The target is the sulfur carrier protein ThiS from Gemmatimonadota.

Target sequence: MSGDKAQDPGTGVEERGDGTGDGDGNEVLLRVNGQDRRIPAGTTVAGLLASLELVPGMVVVERNREIVDRSRYVEVELEPGDVLELVHFVGGG

Starting nanobody, numbered sequentially along the chain: EVQLVESGGGLVQAGESLRLSCAASGSIAGAALAGWYRQPPGKQREGVAAILGNGEIIYAESVKGRFAISKANAKNTVYLQMNSLRPEDTAVYYCKVFIRGQDYWGQGTQVTVSS

All structures and outcomes here came from computational prediction, and none was measured in an experiment.

## Candidate 1: position 53

The first substitution was arginine in place of Gly53, in the binder's CDR2. The starting design had no reliable docked position, so the glycine had no contacts to assign. Predicted binding was stronger, and this became the current lead. Arg53 lay against the target's Glu62 and Arg65, forming a salt bridge with the glutamate. That charge pair probably anchored the loop well enough to outweigh repulsion from Arg65.

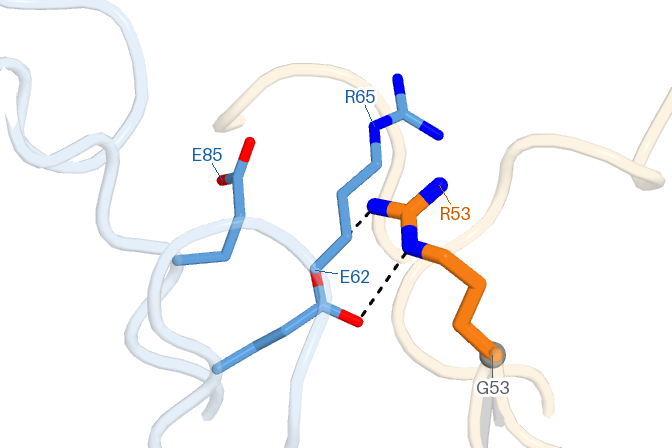
Arginine in place of Gly53 near target Glu62, Arg65 and Glu85, with the old binder overlaid on the new pose (old residue gray, new orange, target blue). The close-ups each come from a single predicted structure, whose polar contacts are dashed; the text follows the consensus of the predictions, so the two can differ.

## Candidate 2: positions 33, 53 and 100

This candidate had valine in place of Leu33 (CDR1), lysine in place of Arg53 and proline in place of Arg100 (CDR3). Leu33 had rested on the target's Val87 and Phe89, Arg53 had paired with Glu62, and Arg100 had grazed Glu85. It scored far below the current lead, with no dependable binding position. Valine shortens the side chain, lysine reshapes the charged tip and proline restricts the backbone, so any could have contributed.

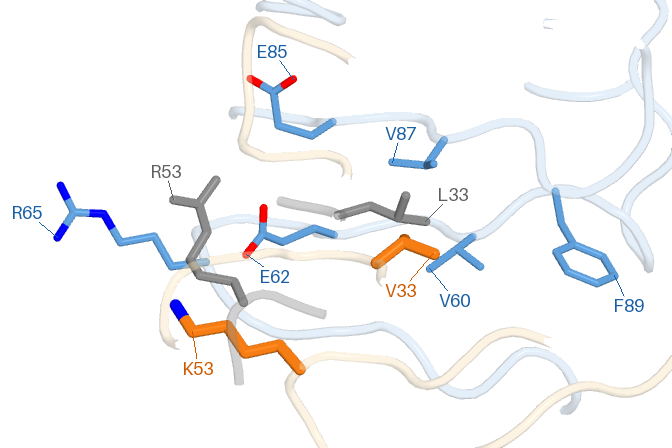
Valine in place of Leu33 and lysine in place of Arg53, with target Glu62, Arg65, Val87 and Phe89.

## Candidate 3: position 52

Isoleucine went in place of Leu52, a CDR2 residue nestled against the target's Val60 and Ile67. Computed binding went down sharply, and the docking became uncertain. The two side chains are isomers, so shape was the likely issue: isoleucine branches right next to the backbone.

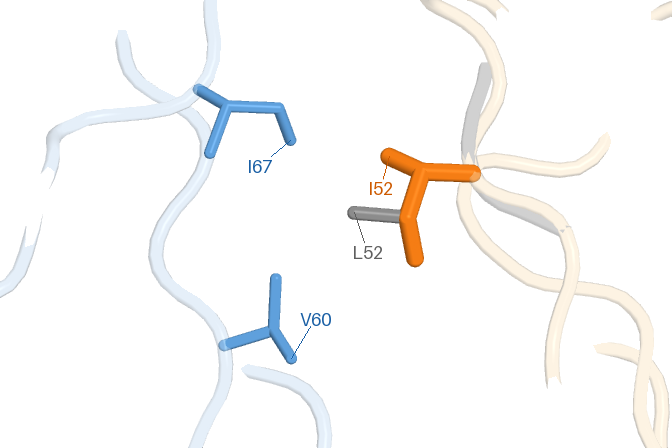
Isoleucine in place of Leu52, overlaid on the lead's pose beside target Val60 and Ile67.

## Candidate 4: position 53

Next came asparagine in place of Arg53, the salt-bridge partner of the target's Glu62. The candidate ranked worse than the current lead and had no well-defined placement. Asparagine is short and neutral, so it presumably could not replace the charge pair.

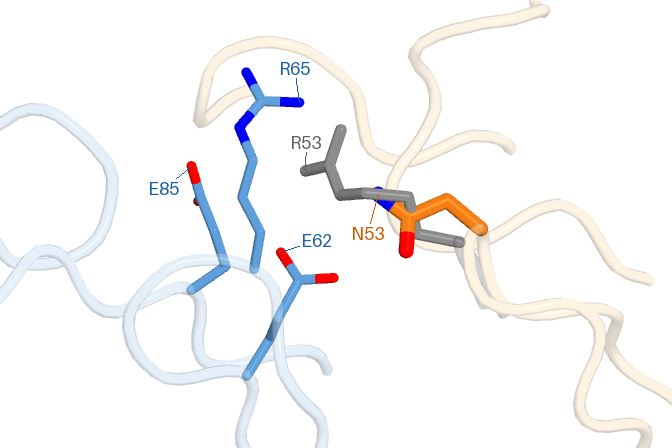
Asparagine in place of Arg53, overlaid on the lead's pose near target Glu62, Arg65 and Glu85.

## Candidate 5: position 33

Methionine was tried in place of Leu33, which sat on the target's Val87 and Phe89. Predicted binding was weaker, and no trustworthy complex emerged. Methionine is also hydrophobic, but its flexible, unbranched chain may have filled this spot less snugly.

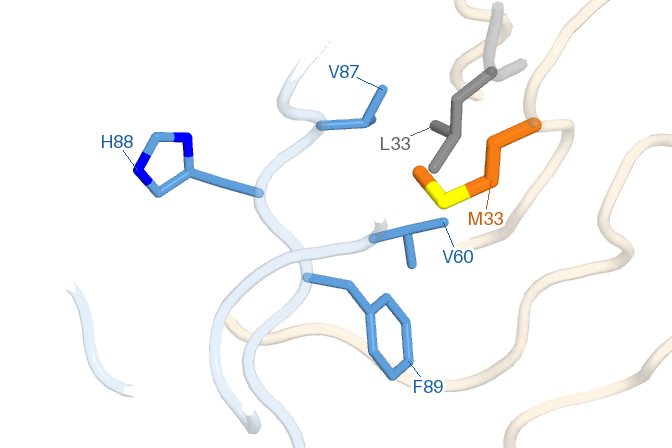
Methionine in place of Leu33, with target Val60, Val87, His88 and Phe89.

## Candidate 6: positions 33, 52 and 98

The substitutions were isoleucine in place of Leu33, phenylalanine in place of Leu52 and tyrosine in place of Phe98. The leucines had covered the target's Val87 and Phe89, and Val60 and Ile67, respectively, while Phe98 in CDR3 had met its Asn33, Glu85 and Val87. The candidate ranked far worse, without a settled orientation. Reshaping these hydrophobic side chains together probably spoiled the fit, though none could be singled out.

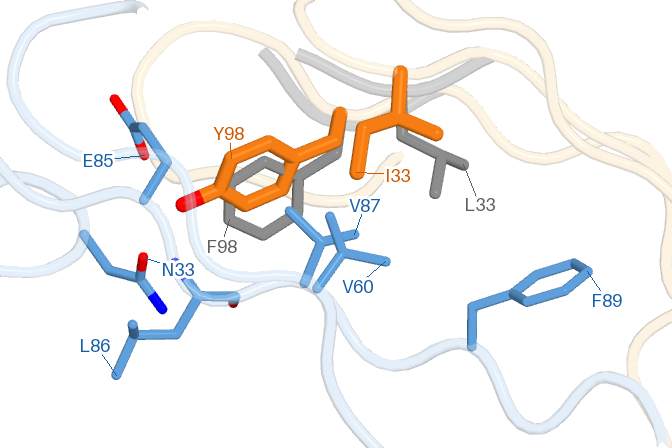
Tyrosine in place of Phe98 and isoleucine in place of Leu33, overlaid on the lead's pose near target Asn33, Glu85, Val87 and Phe89.

## Candidate 7: positions 52, 58 and 100

Here phenylalanine stood in place of Leu52, valine in place of Ile58 and histidine in place of Arg100. On the target, Leu52 had touched Val60 and Ile67, Ile58 had leaned on Phe89, and Arg100 had brushed Glu85. Computed binding went down and the placement was unclear. Crowding at 52 or reduced coverage of Phe89 were plausible causes, but neither was isolated.

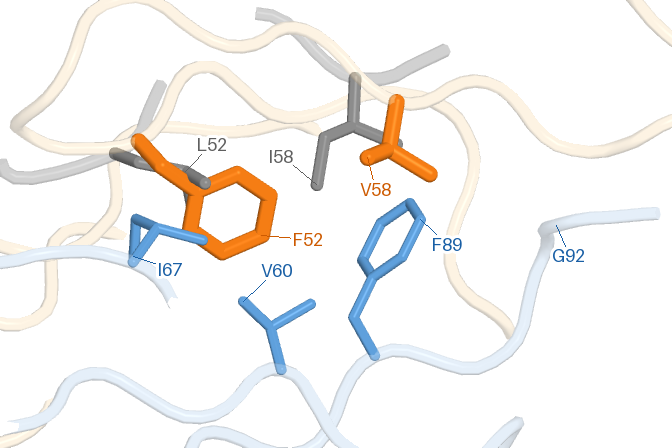
Phenylalanine in place of Leu52 and valine in place of Ile58, with target Val60, Ile67, Phe89 and Gly92.

## Candidate 8: position 53

Glutamine was put in place of Arg53, which had been paired with the target's Glu62. This scored below the current lead, with no reliable docking. Glutamine reaches farther than asparagine yet also fell short, suggesting that the positive charge mattered.

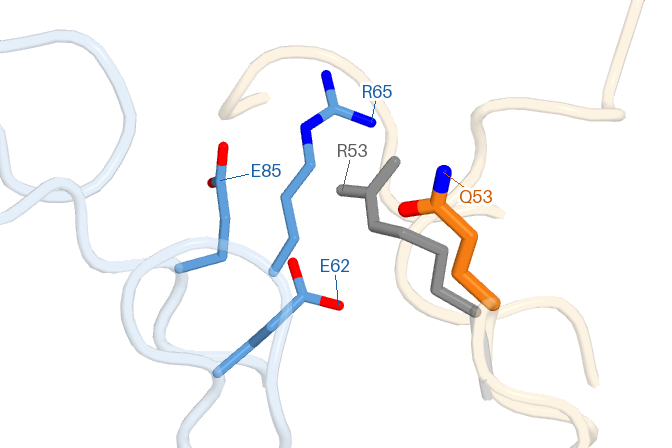
Glutamine in place of Arg53, overlaid on the lead's pose near target Glu62, Arg65 and Glu85.

## Candidate 9: positions 33, 59 and 101

This one combined tyrosine in place of Leu33, glutamine in place of Tyr59 and valine in place of Gly101. Leu33 had contacted the target's Val87 and Phe89, Tyr59 in CDR2 had no consistent partner, and Gly101 in CDR3 had hydrogen-bonded to Glu85 through its backbone. Predicted binding was much weaker, and the complex was unresolved. A hydroxyl on a hydrophobic patch, or a branched residue straining the loop at 101, might have been responsible.

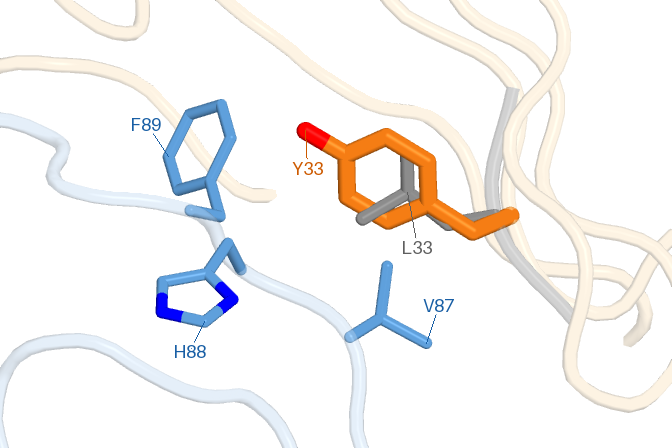
Tyrosine in place of Leu33, overlaid on the lead's pose beside target Val87, His88 and Phe89.

## Candidate 10: position 96

Isoleucine went in place of Lys96, a CDR3 residue hydrogen-bonded to the backbone of the target's His88. The candidate scored far below the current lead and lacked a dependable position. A hydrocarbon side chain cannot donate that bond, which had probably helped align the binder along the target's strand.

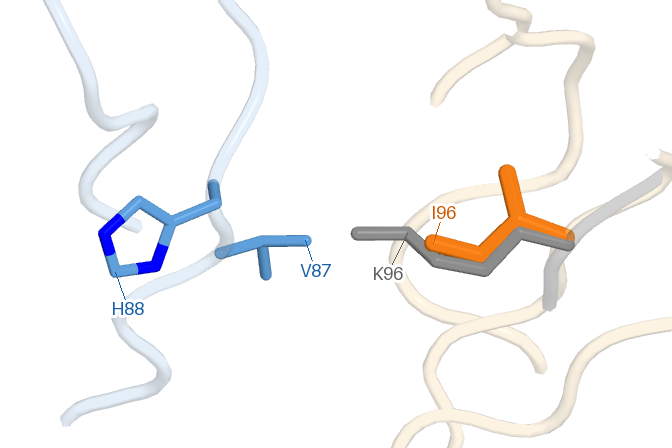
Isoleucine in place of Lys96, overlaid on the lead's pose near target Val87 and His88.

## Candidate 11: position 33

Valine in place of Leu33, the residue lying on the target's Val87 and Phe89, was now tested alone. It ranked worse, and the docking was uncertain. Valine was probably too short to cover the patch. The drop was smaller than in candidate 2, hinting that the substitutions at 53 or 100 had added to that loss.

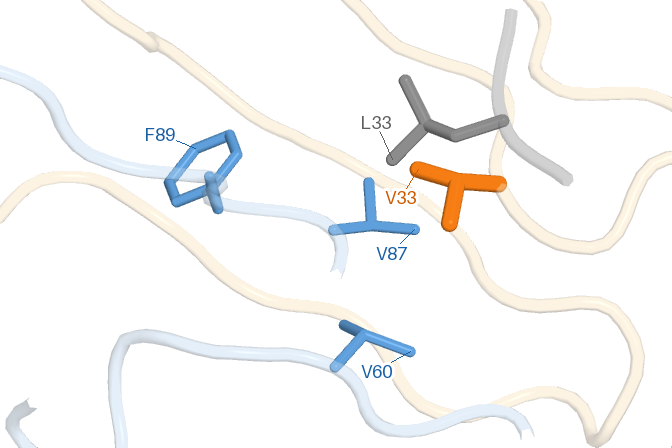
Valine in place of Leu33, with target Val60, Val87 and Phe89.

## Candidate 12: positions 52, 59 and 98

The binder received valine in place of Leu52, asparagine in place of Tyr59 and isoleucine in place of Phe98. Leu52 had met the target's Val60 and Ile67, Tyr59 nothing consistently, and Phe98 the target's Asn33, Glu85 and Val87. Computed binding fell steeply, leaving no clear orientation. The smaller side chains at 52 and 98 may have left gaps, although their effects could not be separated.

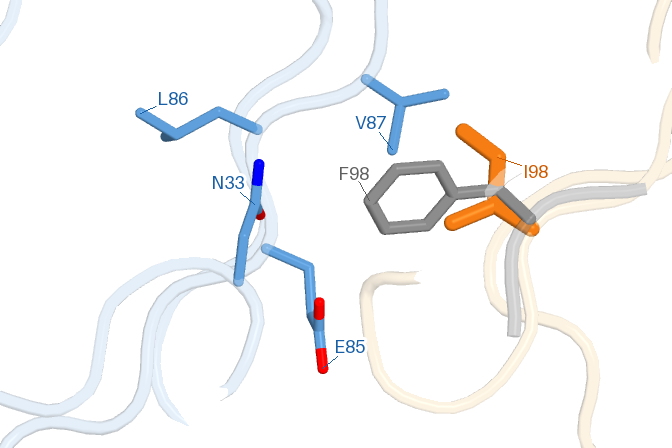
Isoleucine in place of Phe98, overlaid on the lead's pose near target Asn33, Glu85, Leu86 and Val87.

## Candidate 13: positions 33, 56 and 101

This candidate carried phenylalanine in place of Leu33, asparagine in place of Glu56 and alanine in place of Gly101. Leu33 had rested on the target's Val87 and Phe89, Glu56 in CDR2 had skimmed Ile67, and Gly101 had made its backbone bond to Glu85. It scored about level with the current lead, which was retained. Phe33 kept leucine's partners, Asn56 had no lasting contact, and Ala101 traded the hydrogen bond for contact with the target's Asn33. Position 33 apparently had room for a nonpolar ring, though gains and losses may have cancelled.

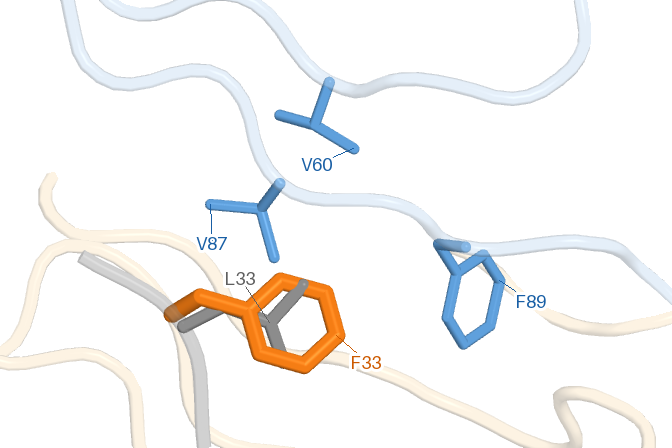
Phenylalanine in place of Leu33, with target Val60, Val87 and Phe89.

## Candidate 14: position 32

Serine was tried in place of Ala32, a CDR1 residue in only light contact with the target's Glu62, Glu85 and Val87. Computed binding went up, and this became the current lead, with Arg53 retained. Ser32 hydrogen-bonded to Glu62. Its hydroxyl likely turned a loose contact into a specific one while adding little bulk.

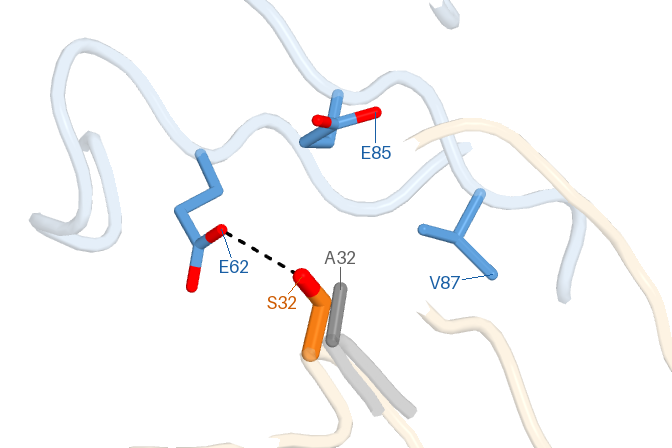
Serine in place of Ala32, with target Glu62, Glu85 and Val87.

## Candidate 15: positions 32, 59 and 100

The substitutions were threonine in place of Ser32, glycine in place of Tyr59 and lysine in place of Arg100. Ser32 had bonded to the target's Glu62, Tyr59 had no regular partner, and Arg100 had grazed Glu85. The candidate scored above the current lead, and all three were carried forward.

Thr32 kept the hydrogen bond and also pressed against Glu62 and Val87. Gly59 brushed the target's Phe89, Lys100 stayed in light contact with Glu85, and the binder's Asn54 settled against Ile67. Threonine's extra methyl group was a plausible source of the gain, but it was never tested alone.

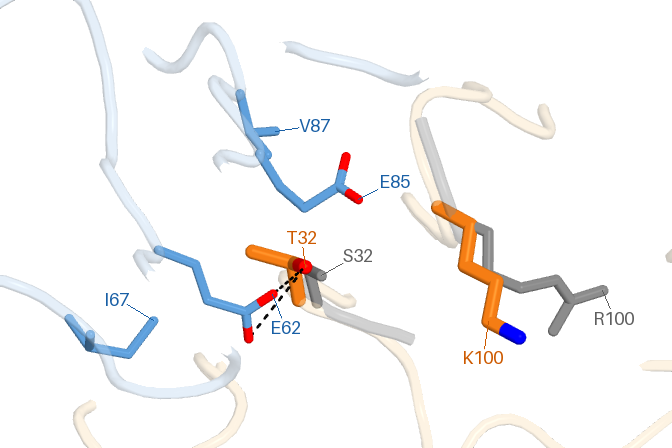
Threonine in place of Ser32 and lysine in place of Arg100, with target Glu62, Ile67, Glu85 and Val87.

## Candidate 16: position 52

Methionine went in place of Leu52, which sat against the target's Val60 and Ile67. Predicted binding was far weaker. Met52 reached the same partners, but Thr32 lost its hydrogen bond to Glu62, Arg53 shifted its packing from Glu62 to Arg65, and Asn54 left Ile67. Together with the isoleucine result, this suggested that leucine's exact shape held the neighboring contacts in position.

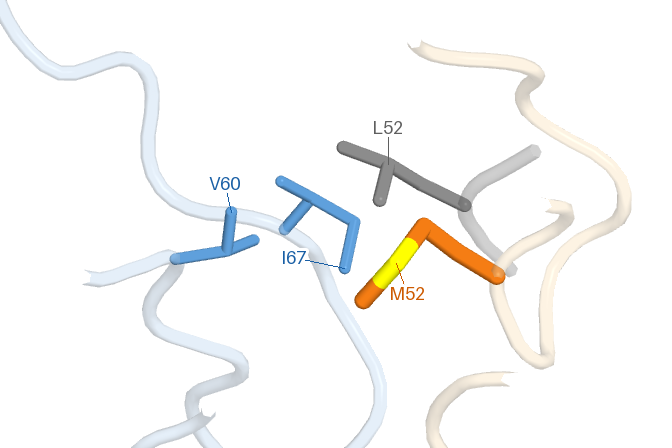
Methionine in place of Leu52, with target Val60 and Ile67.

## Candidate 17: positions 54, 59 and 98

This candidate had arginine in place of Asn54, arginine in place of Gly59 and valine in place of Phe98. On the target, Asn54 had touched Ile67, Gly59 had skimmed Phe89, and Phe98 had covered Glu85 and Val87. It ranked far worse, with no trustworthy placement. Bulky charges beside hydrophobic residues and the missing ring at 98 were both possible causes.

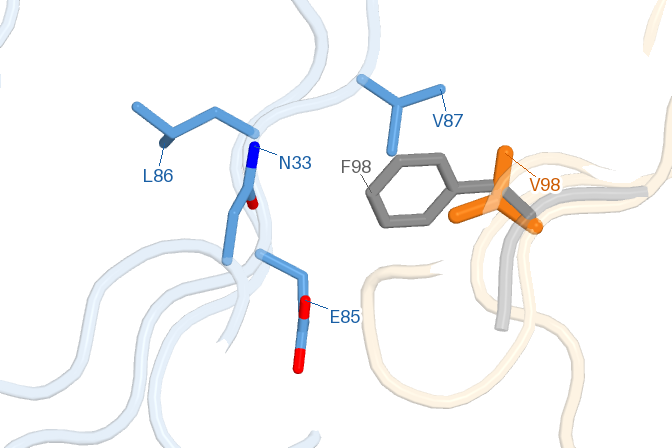
Valine in place of Phe98, overlaid on the lead's pose near target Asn33, Glu85, Leu86 and Val87.

## Candidate 18: positions 33, 34 and 100

Phenylalanine went in place of Leu33, leucine in place of Ala34 and arginine in place of Lys100. Leu33 had lain on the target's Val87 and Phe89, Ala34 in CDR1 had no consistent contact, and Lys100 had brushed Glu85. Computed binding went down.

Phe33 kept those partners and also reached Val60, while Leu34 and Arg100 made no lasting contact. Elsewhere, the binder's Thr32 left Val87, its Ala60 left Gly91, and Gly101 lost its bond to Glu85. Added bulk in CDR1 may have shifted the binder, though phenylalanine had seemed tolerated in candidate 13.

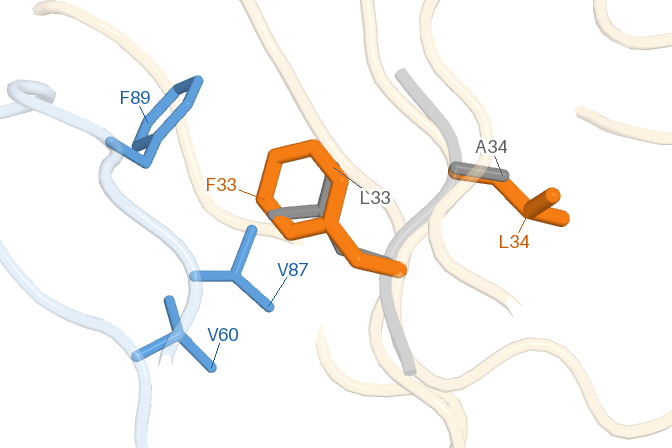
Phenylalanine in place of Leu33 and leucine in place of Ala34, with target Val60, Val87 and Phe89.

## The resulting design

Candidate 15 was the best overall, carrying Thr32, Arg53, Gly59 and Lys100. It ranked far better than the start, and its predicted interface was moderately confident.

Its sequence: EVQLVESGGGLVQAGESLRLSCAASGSIAGATLAGWYRQPPGKQREGVAAILRNGEIIGAESVKGRFAISKANAKNTVYLQMNSLRPEDTAVYYCKVFIKGQDYWGQGTQVTVSS

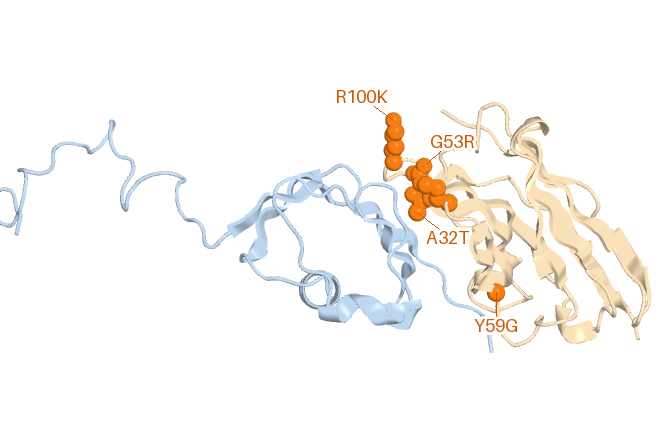
The whole final complex, with the target pale blue, the binder pale orange and side chains that differ from the start as orange spheres.

## What the predictions favored

The predictions favored polar partners for the target's Glu62: arginine at binder position 53 for a salt bridge, and a small hydroxyl side chain, serine or threonine, at 32.

The target's hydrophobic surface called for closely fitted nonpolar side chains. Leu52 suited Val60 and Ile67, and Leu33 suited Val87 and Phe89, with phenylalanine a doubtful alternative at 33. Phe98 covered Val87 and Glu85, and every candidate that changed it ranked far worse, though always alongside other substitutions. The binder's Tyr37, Ala50 and Ile58 also gathered around Phe89.

Hydrogen bonds appeared to align the binder along the target's C-terminal stretch: Lys96 and Tyr37 to the His88 backbone, and the backbones of Gly101 and Gly47 to Glu85 and Val90, respectively. Of these binder residues, only Lys96 was tested alone.

The substitutions to avoid, by these predictions, were neutral amides at 53, isoleucine or methionine at 52, valine or methionine at 33, and a hydrophobic residue such as isoleucine at 96. At the leucine positions, being hydrophobic was not enough, and shape seemed to matter as well.